User: What surface does this minibinder cover on its target, a clathrin heavy chain 1-like sequence from flowering plants (Mesangiospermae)?

Target: MEAKLPDARPLINVCDRFGFVPDLTHYLYTNNMLRYIEGYVQKVNPGNAPLVVGQLLDDECPEDFIKGLILSVRSLLPVEPLVDECEKRNRLRLLTQFLEHLVSEGSQDVYVHNALGKIIIDSNNNPEHFLTTNPYYDSRVVGKYCEKRDPTLAVVAYRRGQCDDELINVTNKNSLFKLQARLQEWFQ

Starting binder: SERFFRLAIRLLERFFGSEPGPEAIEAIRNDPGNKERLLEAFQDLIDEYSARDDLSPAQQIALEIAILARLGVALGNPPQRFFDIAEDFLEANN

This is the structural model for those sequences.
């Protein structure tokens, strides 16, 4: 199916210029033109790699291809949009190796550490240790993330960041949840 | 689907209604929903315009819209933003 490689370059240029990057990706993927996807992100517009990844996730592309694509772009890849595309699809865990690599190279980028923190919280892989020892995450962002999953972890993050208003609010909400659960229990 | 089909026909008529082969355009109009015929029609227009080196700026834009239109036919469900761009082009060049 790759017999006409030069045929796709006008399509790629037009889609890149007009911003139809998810549609381009979907077309290339469903026609098994994976080399053109790699070429697009590596050579034409690495800054659009997050949109490419997002569409590949929607197309249920194998994770190994997506991970390879991310690593091939590496330093040119905009981290925050990439995290956003994966997080809104509940696929943040896909980025574990990439984010750990950035940290191993010394990254202090708040978006990197916020995303890694969210992955640790989701996997329940010693999240309190991360929250108390990592100085680089944003306590408000990660604390808010914890509220949806485990309010006690939110308390840990908010205390470390001295987020007094958020700490009071989550404590009050937690008390209300316990009361509502007890009432529901009694009226069954 | 129906809205996109009508837009695709309007684009074909606007681009090449008097020059590139009204018989081919009429065949597509008479067989609506023929995805393969639409793909061929847009590809023929793309091939013809791409072979020229004397395109005006307006013709270059028309070529680019034809490329996007062919993508829309291939995908079967083009994004809303494509409709906005194509309809603006049709209104500006009526």
């Amino acid at each position: 199916m790759e017999a006409k490689l030069p045929d796709a370059r006008p399509l790629i240029n037009v889609c890149d210029r007009f911003g139809f990057v998810p549609d381009l990706t979907h077309y290339l993927y469903t026609n098994n033109m994976l080399r053109y996807i790699e070429g697009y992100v590596q050579k034409v517009n690495p800054g659009n790699a997050p949109l490419v990844v997002g569409q590949l996730l929607d197309d249920e592309c194998p994770e190994d291809f997506i991970k390879g694509l991310i690593l091939s772009v590496r330093s040119l890849l905009p981290v925050e949009p990439l995290v956003d595309e994966c997080e809104k699809r509940n696929r943040l865990r896909l980025l574990t190796q990439f984010l750990e690599h950035l940290v191993s190279e010394g990254s202090q980028d708040v978006y990197v550490h916020n995303a890694l923190g969210k992955i640790i919280i989701d996997s329940n892989n010693n999240p309190e240790h991360f929250l108390t020892t990592n100085p680089y995450y944003d306590s408000r962002v990660v604390g808010k993330y914890c509220e949806k999953r485990d309010p006690t972890l939110a308390v840990v993050a908010y205390r470390r960041g001295q987020c007094d208003d958020e700490l009071i609010n989550v404590t009050n909400k937690n008390s209300l949840f316990k009361l509502q659960a007890r009432l529901q229990e009694w009226f069954q | 689907s129906e809205r996109f089909f009508r837009l695709a026909i309007r684009l074909l008529e606007r681009f090449f209604g008097s020059e590139p082969g009204p018989e081919a355009i009429e065949a597509i109009r008479n067989d609506p929903g023929n995805k393969e015929r639409l793909l061929e029609a847009f590809q023929d227009l793309i091939d013809e315009y791409s072979a020229r080196d004397d395109l005006s700026p307006a013709q270059q834009i028309a070529l680019e819209i034809a490329i996007l239109a062919r993508l829309g036919v291939a995908l079967g469900n083009p994004p809303q933003r494509f409709f906005d761009i194509a309809e603006d082009f049709l209104e500006a060049n009526n």

Model: It covers a mostly helical patch, where hydrophobic target residues L11, V14, F18, F20 and Y27 lie alongside charged R17 and D23. The binder meets it with helix 4, helix 5 and the loop between them. Every structure and outcome here comes from computational prediction, not measurement.

User: Take residues as the binder's unless marked as the target's. What does Q59E+A86V do in the first trial?

Model: Neither Q59 in helix 4 nor A86 in helix 5 steadily touches the target. The predicted effect is positive, making this the running best. The new residues also lack steady contacts, but R81 gains a hydrogen bond to the target's G19 backbone and F82 reaches target D23, while L75 and P79 lose some packing. Any benefit seems indirect.

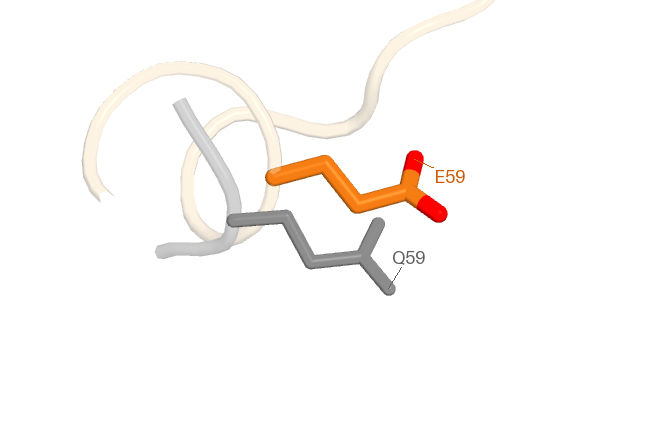
Q59E has no target residue near enough to draw; close-ups show old side chains gray, new ones orange and target residues blue. These views use one predicted model apiece and draw its polar contacts as dashes; the text counts only contacts that most of the models share.

User: What about F82R?

Model: F82 in helix 5 rests against target F20 and D23. The swap gives a far poorer predicted binder. Arginine still meets target F20 and forms a salt bridge with target D23, but R81 loses its bond to target G19. The charge pair apparently cannot replace aromatic packing.

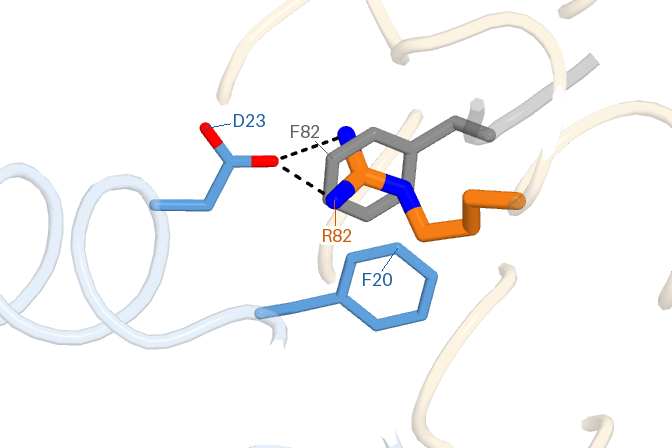
F82R beside target F20 and D23.

User: And N34D+L75I?

Model: Loop residue N34 has no steady contact, while L75 in helix 4 touches target D23. The predicted effect is negative. D34 makes no contact and I75 keeps the same partner, so the contacts leave the decline unexplained.

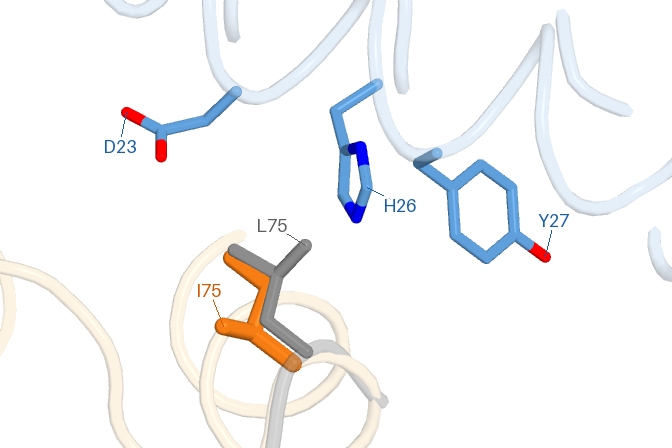
L75I with target D23, H26 and Y27.

User: How does L68F+L71F fare?

Model: In helix 4, L68 covers target V14, F18 and F20, and L71 meets target L11 and Y27. Predicted binding is much poorer, with no reliable placement on the target. The rings may be too bulky where the leucines fit.

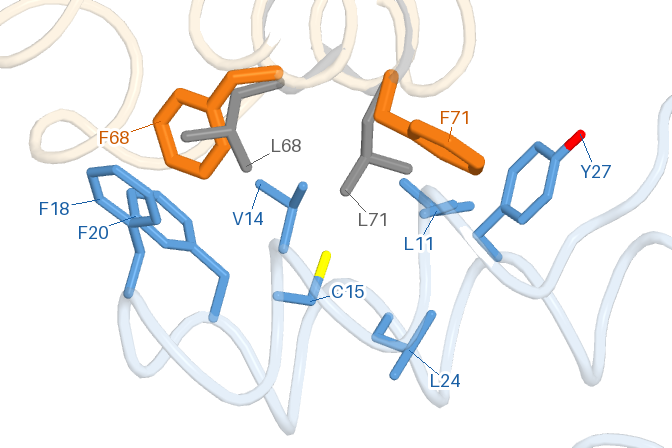
L68F+L71F overlaid on the earlier pose, near target L11, V14, F18, F20 and Y27.

User: What happens with L68V+R81E?

Model: L68 sits in that hydrophobic cluster; R81 in helix 5 hydrogen-bonds to the backbone of target F18 and G19 and touches target F20. The predicted effect is strongly negative. Valine no longer reaches target V14, and glutamate loses the backbone bonds, probably because it cannot donate to carbonyls. Either loss could matter.

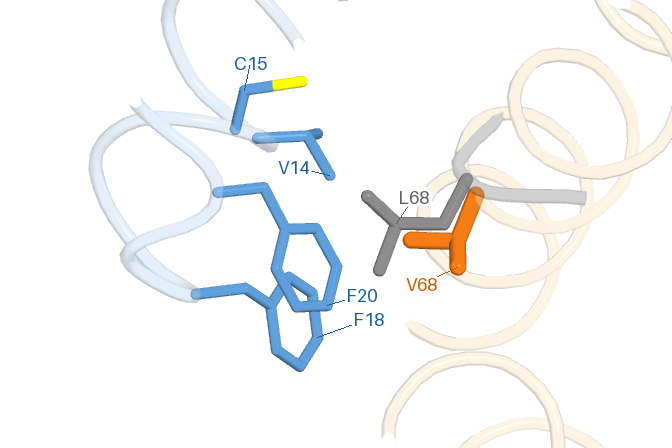
L68V among target V14, C15, F18 and F20.

User: What does G72F do?

Model: G72 in helix 4 has no steady target contact. This is a better predicted binder and becomes the running best. The ring lies against target F20 and D23, likely filling space that glycine leaves empty. L75 regains target Y27 and P79 regains target F20, though P79 and F82 let go of target D23.

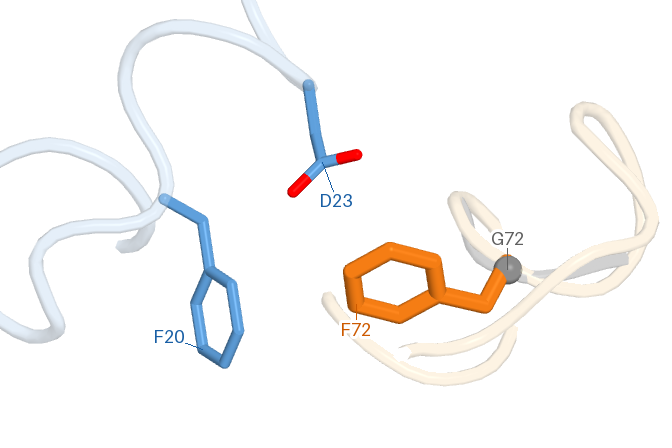
G72F beside target F20 and D23.

User: And E23A?

Model: The binder's E23, in helix 2, has no lasting target partner. The predicted effect is neutral, and the swap is not kept. Alanine has no partner either, which probably explains it.

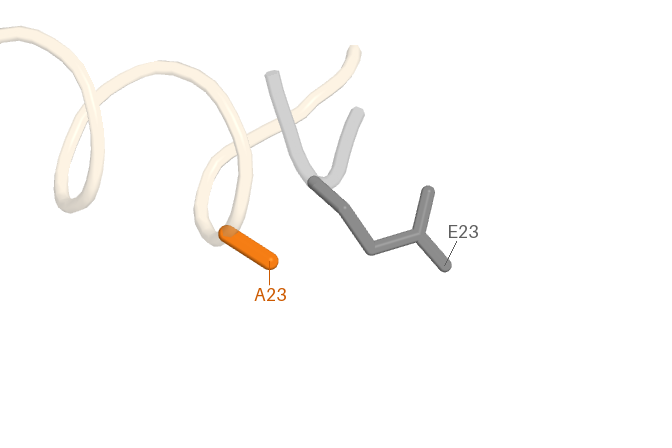
E23A, with the old binder overlaid on the new pose and no target residue nearby.

User: How about P20L+F83M?

Model: Neither the binder's P20 in helix 1 nor F83 in helix 5 steadily engages the target. The predicted effect is positive, so both swaps join the running best. Neither new residue engages it either, although L68 now reaches target C15. A subtle repacking is possible, but the cause is unclear.

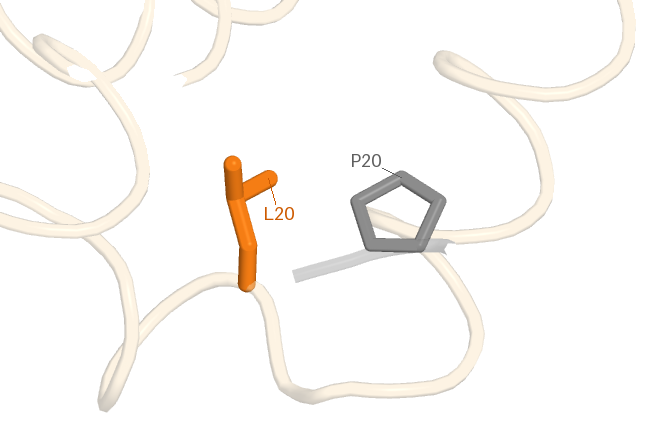
P20L, with the old binder overlaid on the new pose and no target residue nearby.

User: What does F82R do on this background?

Model: F82 now touches only target F20. The variant is a far poorer predicted binder, with no dependable pose. Both trials of this swap suggest that the position suits a hydrophobic ring over a charge.

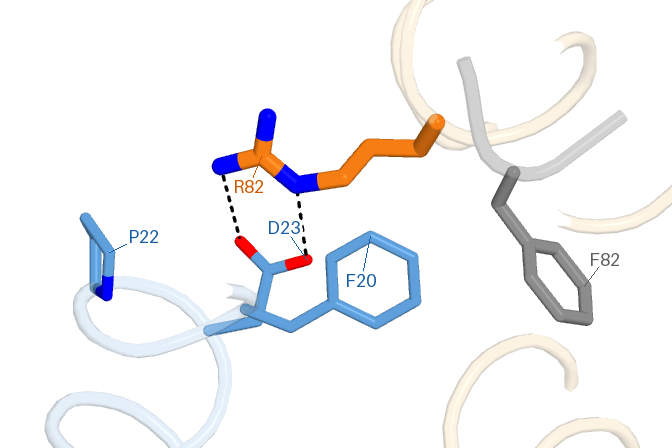
F82R near target F20, P22 and D23.

User: And E64D+F72L?

Model: E64 in helix 4 lies against target V14 and F18 and forms a salt bridge with target R17; F72 meets target F20 and D23. The predicted effect is sharply negative. All those partners remain, so the contacts don't explain it, though smaller side chains might fit less snugly.

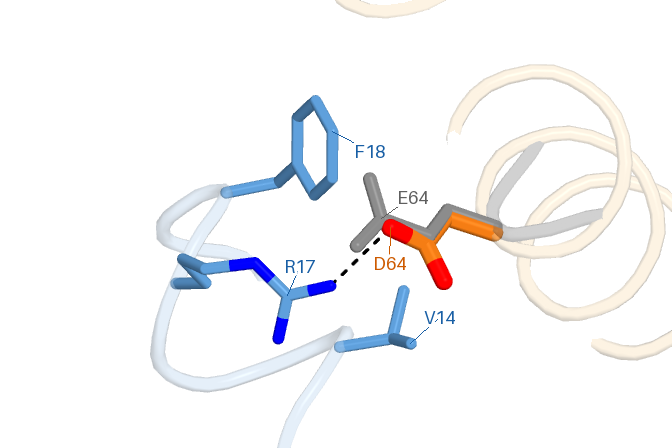
E64D with target V14, R17 and F18.

User: What comes of E64W+L75Y?

Model: E64 supplies that salt bridge, and L75 touches target D23 and Y27. A much poorer predicted binder results. Tryptophan keeps its neighbours but loses the charge pairing, while tyrosine meets target H26 and Y27 and hydrogen-bonds to target T30. The binder shifts, with I67 losing target V14 and L68 losing target C15, perhaps because the larger rings displace helix 4.

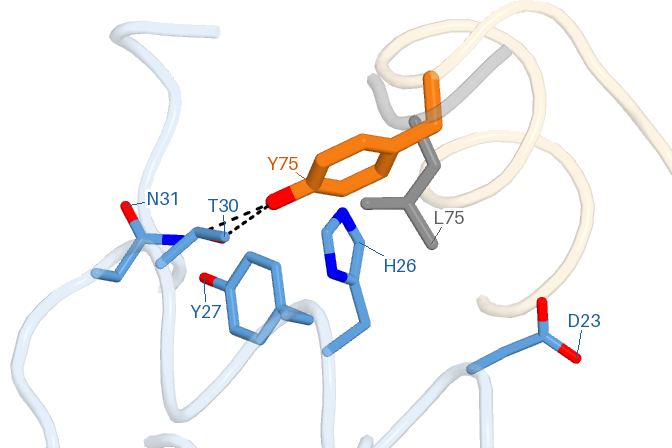
L75Y among target D23, H26, Y27, T30 and N31.

User: What about G33D?

Model: G33 sits in a loop without steady target contact. Predicted binding is essentially unchanged, and the running best stays. Aspartate also appears to lie outside the interface.

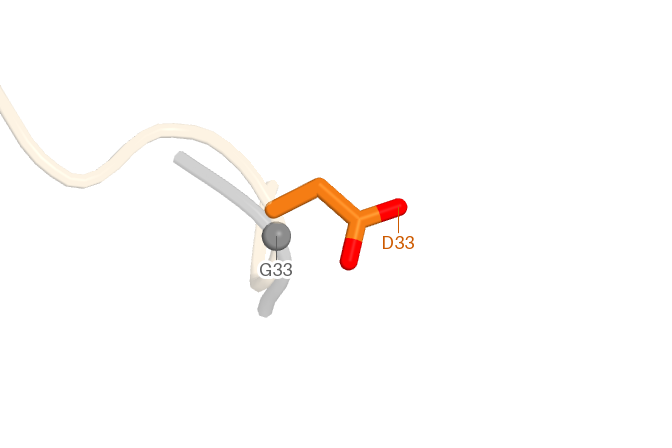
G33D, with no target residue close enough to draw.

User: And L75Y+P79V?

Model: L75 leans on target D23 and Y27, and loop residue P79 on target F20. The predicted effect is strongly negative. Tyrosine trades target Y27 for H26, valine keeps target F20, and I67 loses target V14. Extra bulk or a less rigid loop could be responsible.

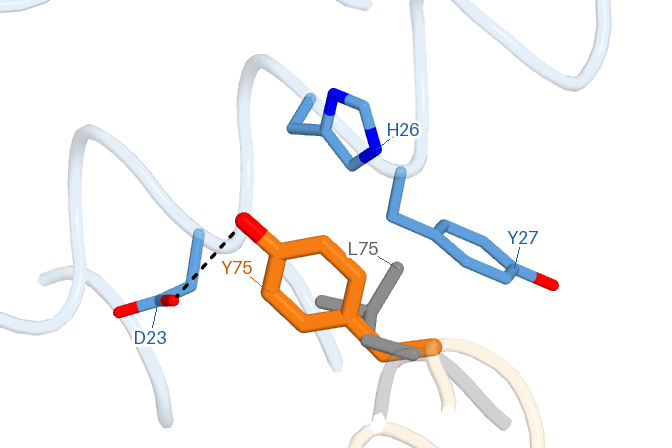
L75Y beside target D23, H26 and Y27.

User: How does F72R+L75F turn out?

Model: Together, F72 and L75 cover target F20, D23 and Y27. This is a far poorer predicted binder, and its placement is uncertain. Charge beside target F20 or crowding at position 75 may be the cause.

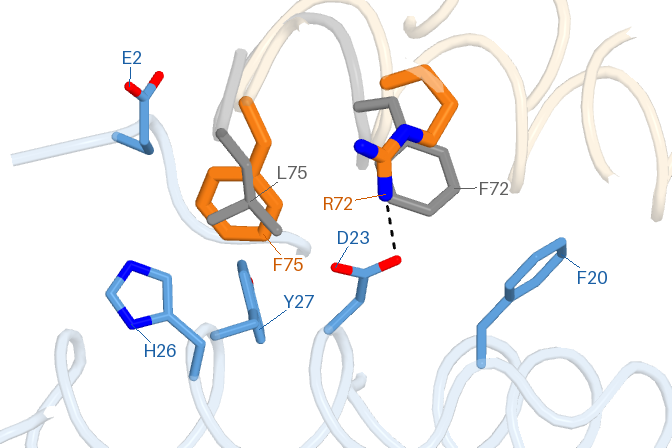
F72R+L75F near target F20, D23, H26 and Y27.

User: What about E64R+I85A?

Model: E64 pairs with target R17, while I85 in helix 5 contacts target F18 and F20. Predicted binding falls steeply, and no trustworthy pose emerges. Arginine plausibly repels target R17, and alanine offers less hydrophobic surface, but the trial cannot separate these effects.

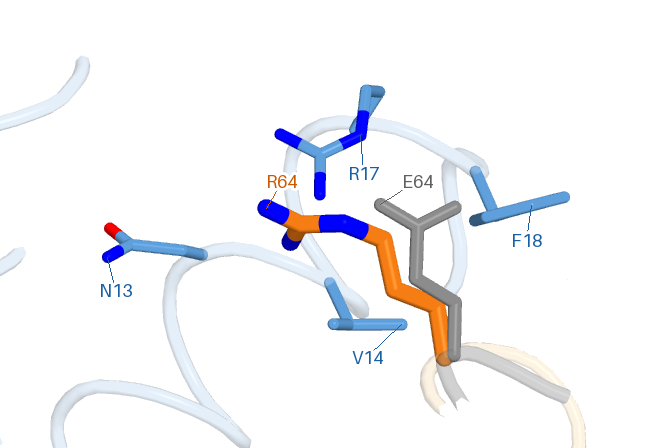
E64R overlaid on the earlier pose, with target N13, V14, R17 and F18.

User: And F72K+F82M?

Model: Both phenylalanines touch target F20, with F72 also reaching target D23. The predicted effect is heavily negative, leaving the binding geometry unresolved. Removing both rings may dismantle the packing around target F20.

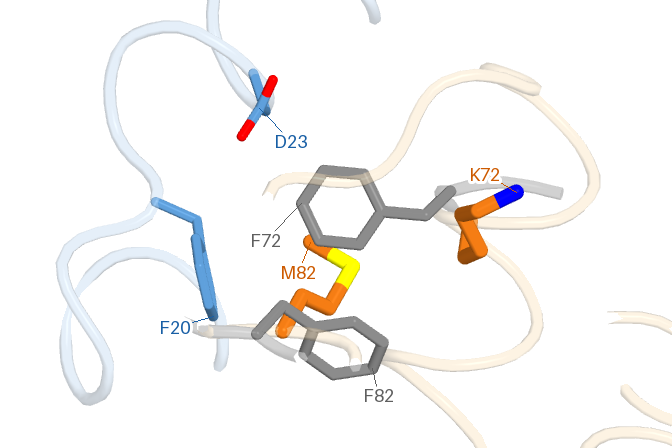
F72K+F82M beside target F20 and D23.

User: What does L68A+L75Y do?

Model: L68 nestles among target V14, C15, F18 and F20; L75 meets target D23 and Y27. The pair makes a much poorer predicted binder that cannot be placed reliably. Alanine probably leaves a cavity, though tyrosine may contribute too.

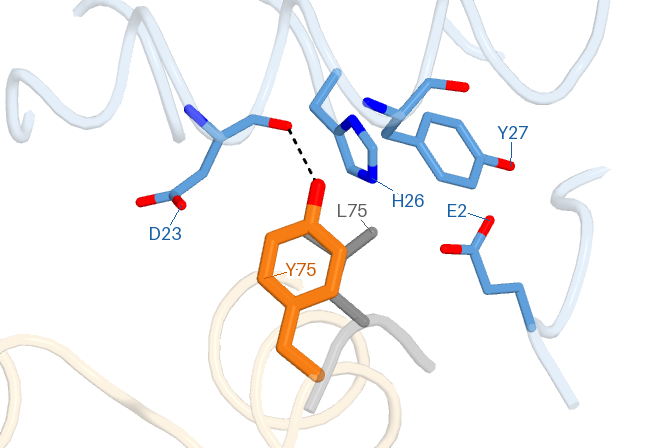
L75Y near target D23, H26 and Y27.

User: How about I67L+I85Y?

Model: I67 in helix 4 touches target L11 and V14, and I85 touches target F18 and F20. The predicted effect is about neutral, so neither swap is kept. Leucine moves to target P10, tyrosine retains only target F18, and E64 loses that same residue. These positions may tolerate other large side chains, or the swaps may offset each other.

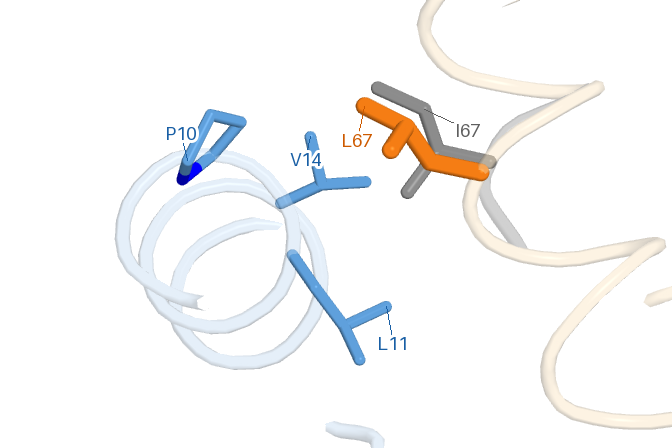
I67L with target P10, L11 and V14.

User: Which design is best overall?

Model: The one carrying P20L+Q59E+G72F+F83M+A86V, a far better predicted binder than the start, with a confidently modelled interface.

Final binder: SERFFRLAIRLLERFFGSELGPEAIEAIRNDPGNKERLLEAFQDLIDEYSARDDLSPAEQIALEIAILARLFVALGNPPQRFMDIVEDFLEANN

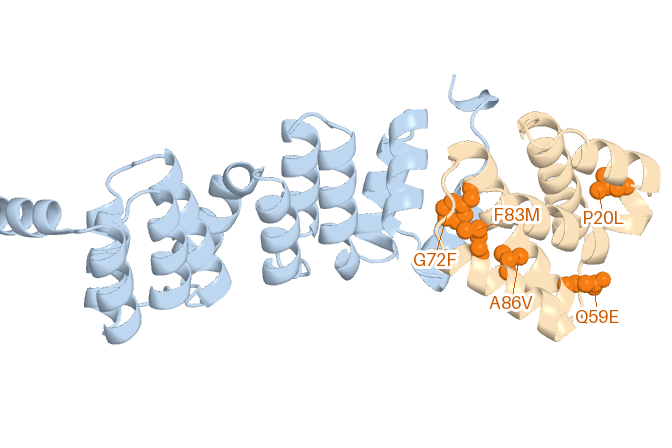
The final complex, with the target pale blue, the binder pale orange and side chains changed from the start as orange spheres.

User: So what does this target want from a binder?

Model: The predictions favor a closely fitted hydrophobic face with polar anchors. On helix 4, that means leucine at 68 for target V14, C15, F18 and F20, leucines at 71 and 75 around target Y27, and glutamate at 64 for target R17. Around target F20, they favor phenylalanines at 72 and 82, the interface choices supported by single swaps, along with P79 and an arginine at 81 that bonds to the target's backbone. Positions 67 and 85 add hydrophobic packing and appear more adaptable.

The predictions argue against arginine at 82, even when it gains a salt bridge. With less certainty, because the swaps come in pairs, they also disfavor resizing L68, putting rings at 71 or 75, placing positive charge at 72, trimming I85 to alanine, and replacing E64 or R81.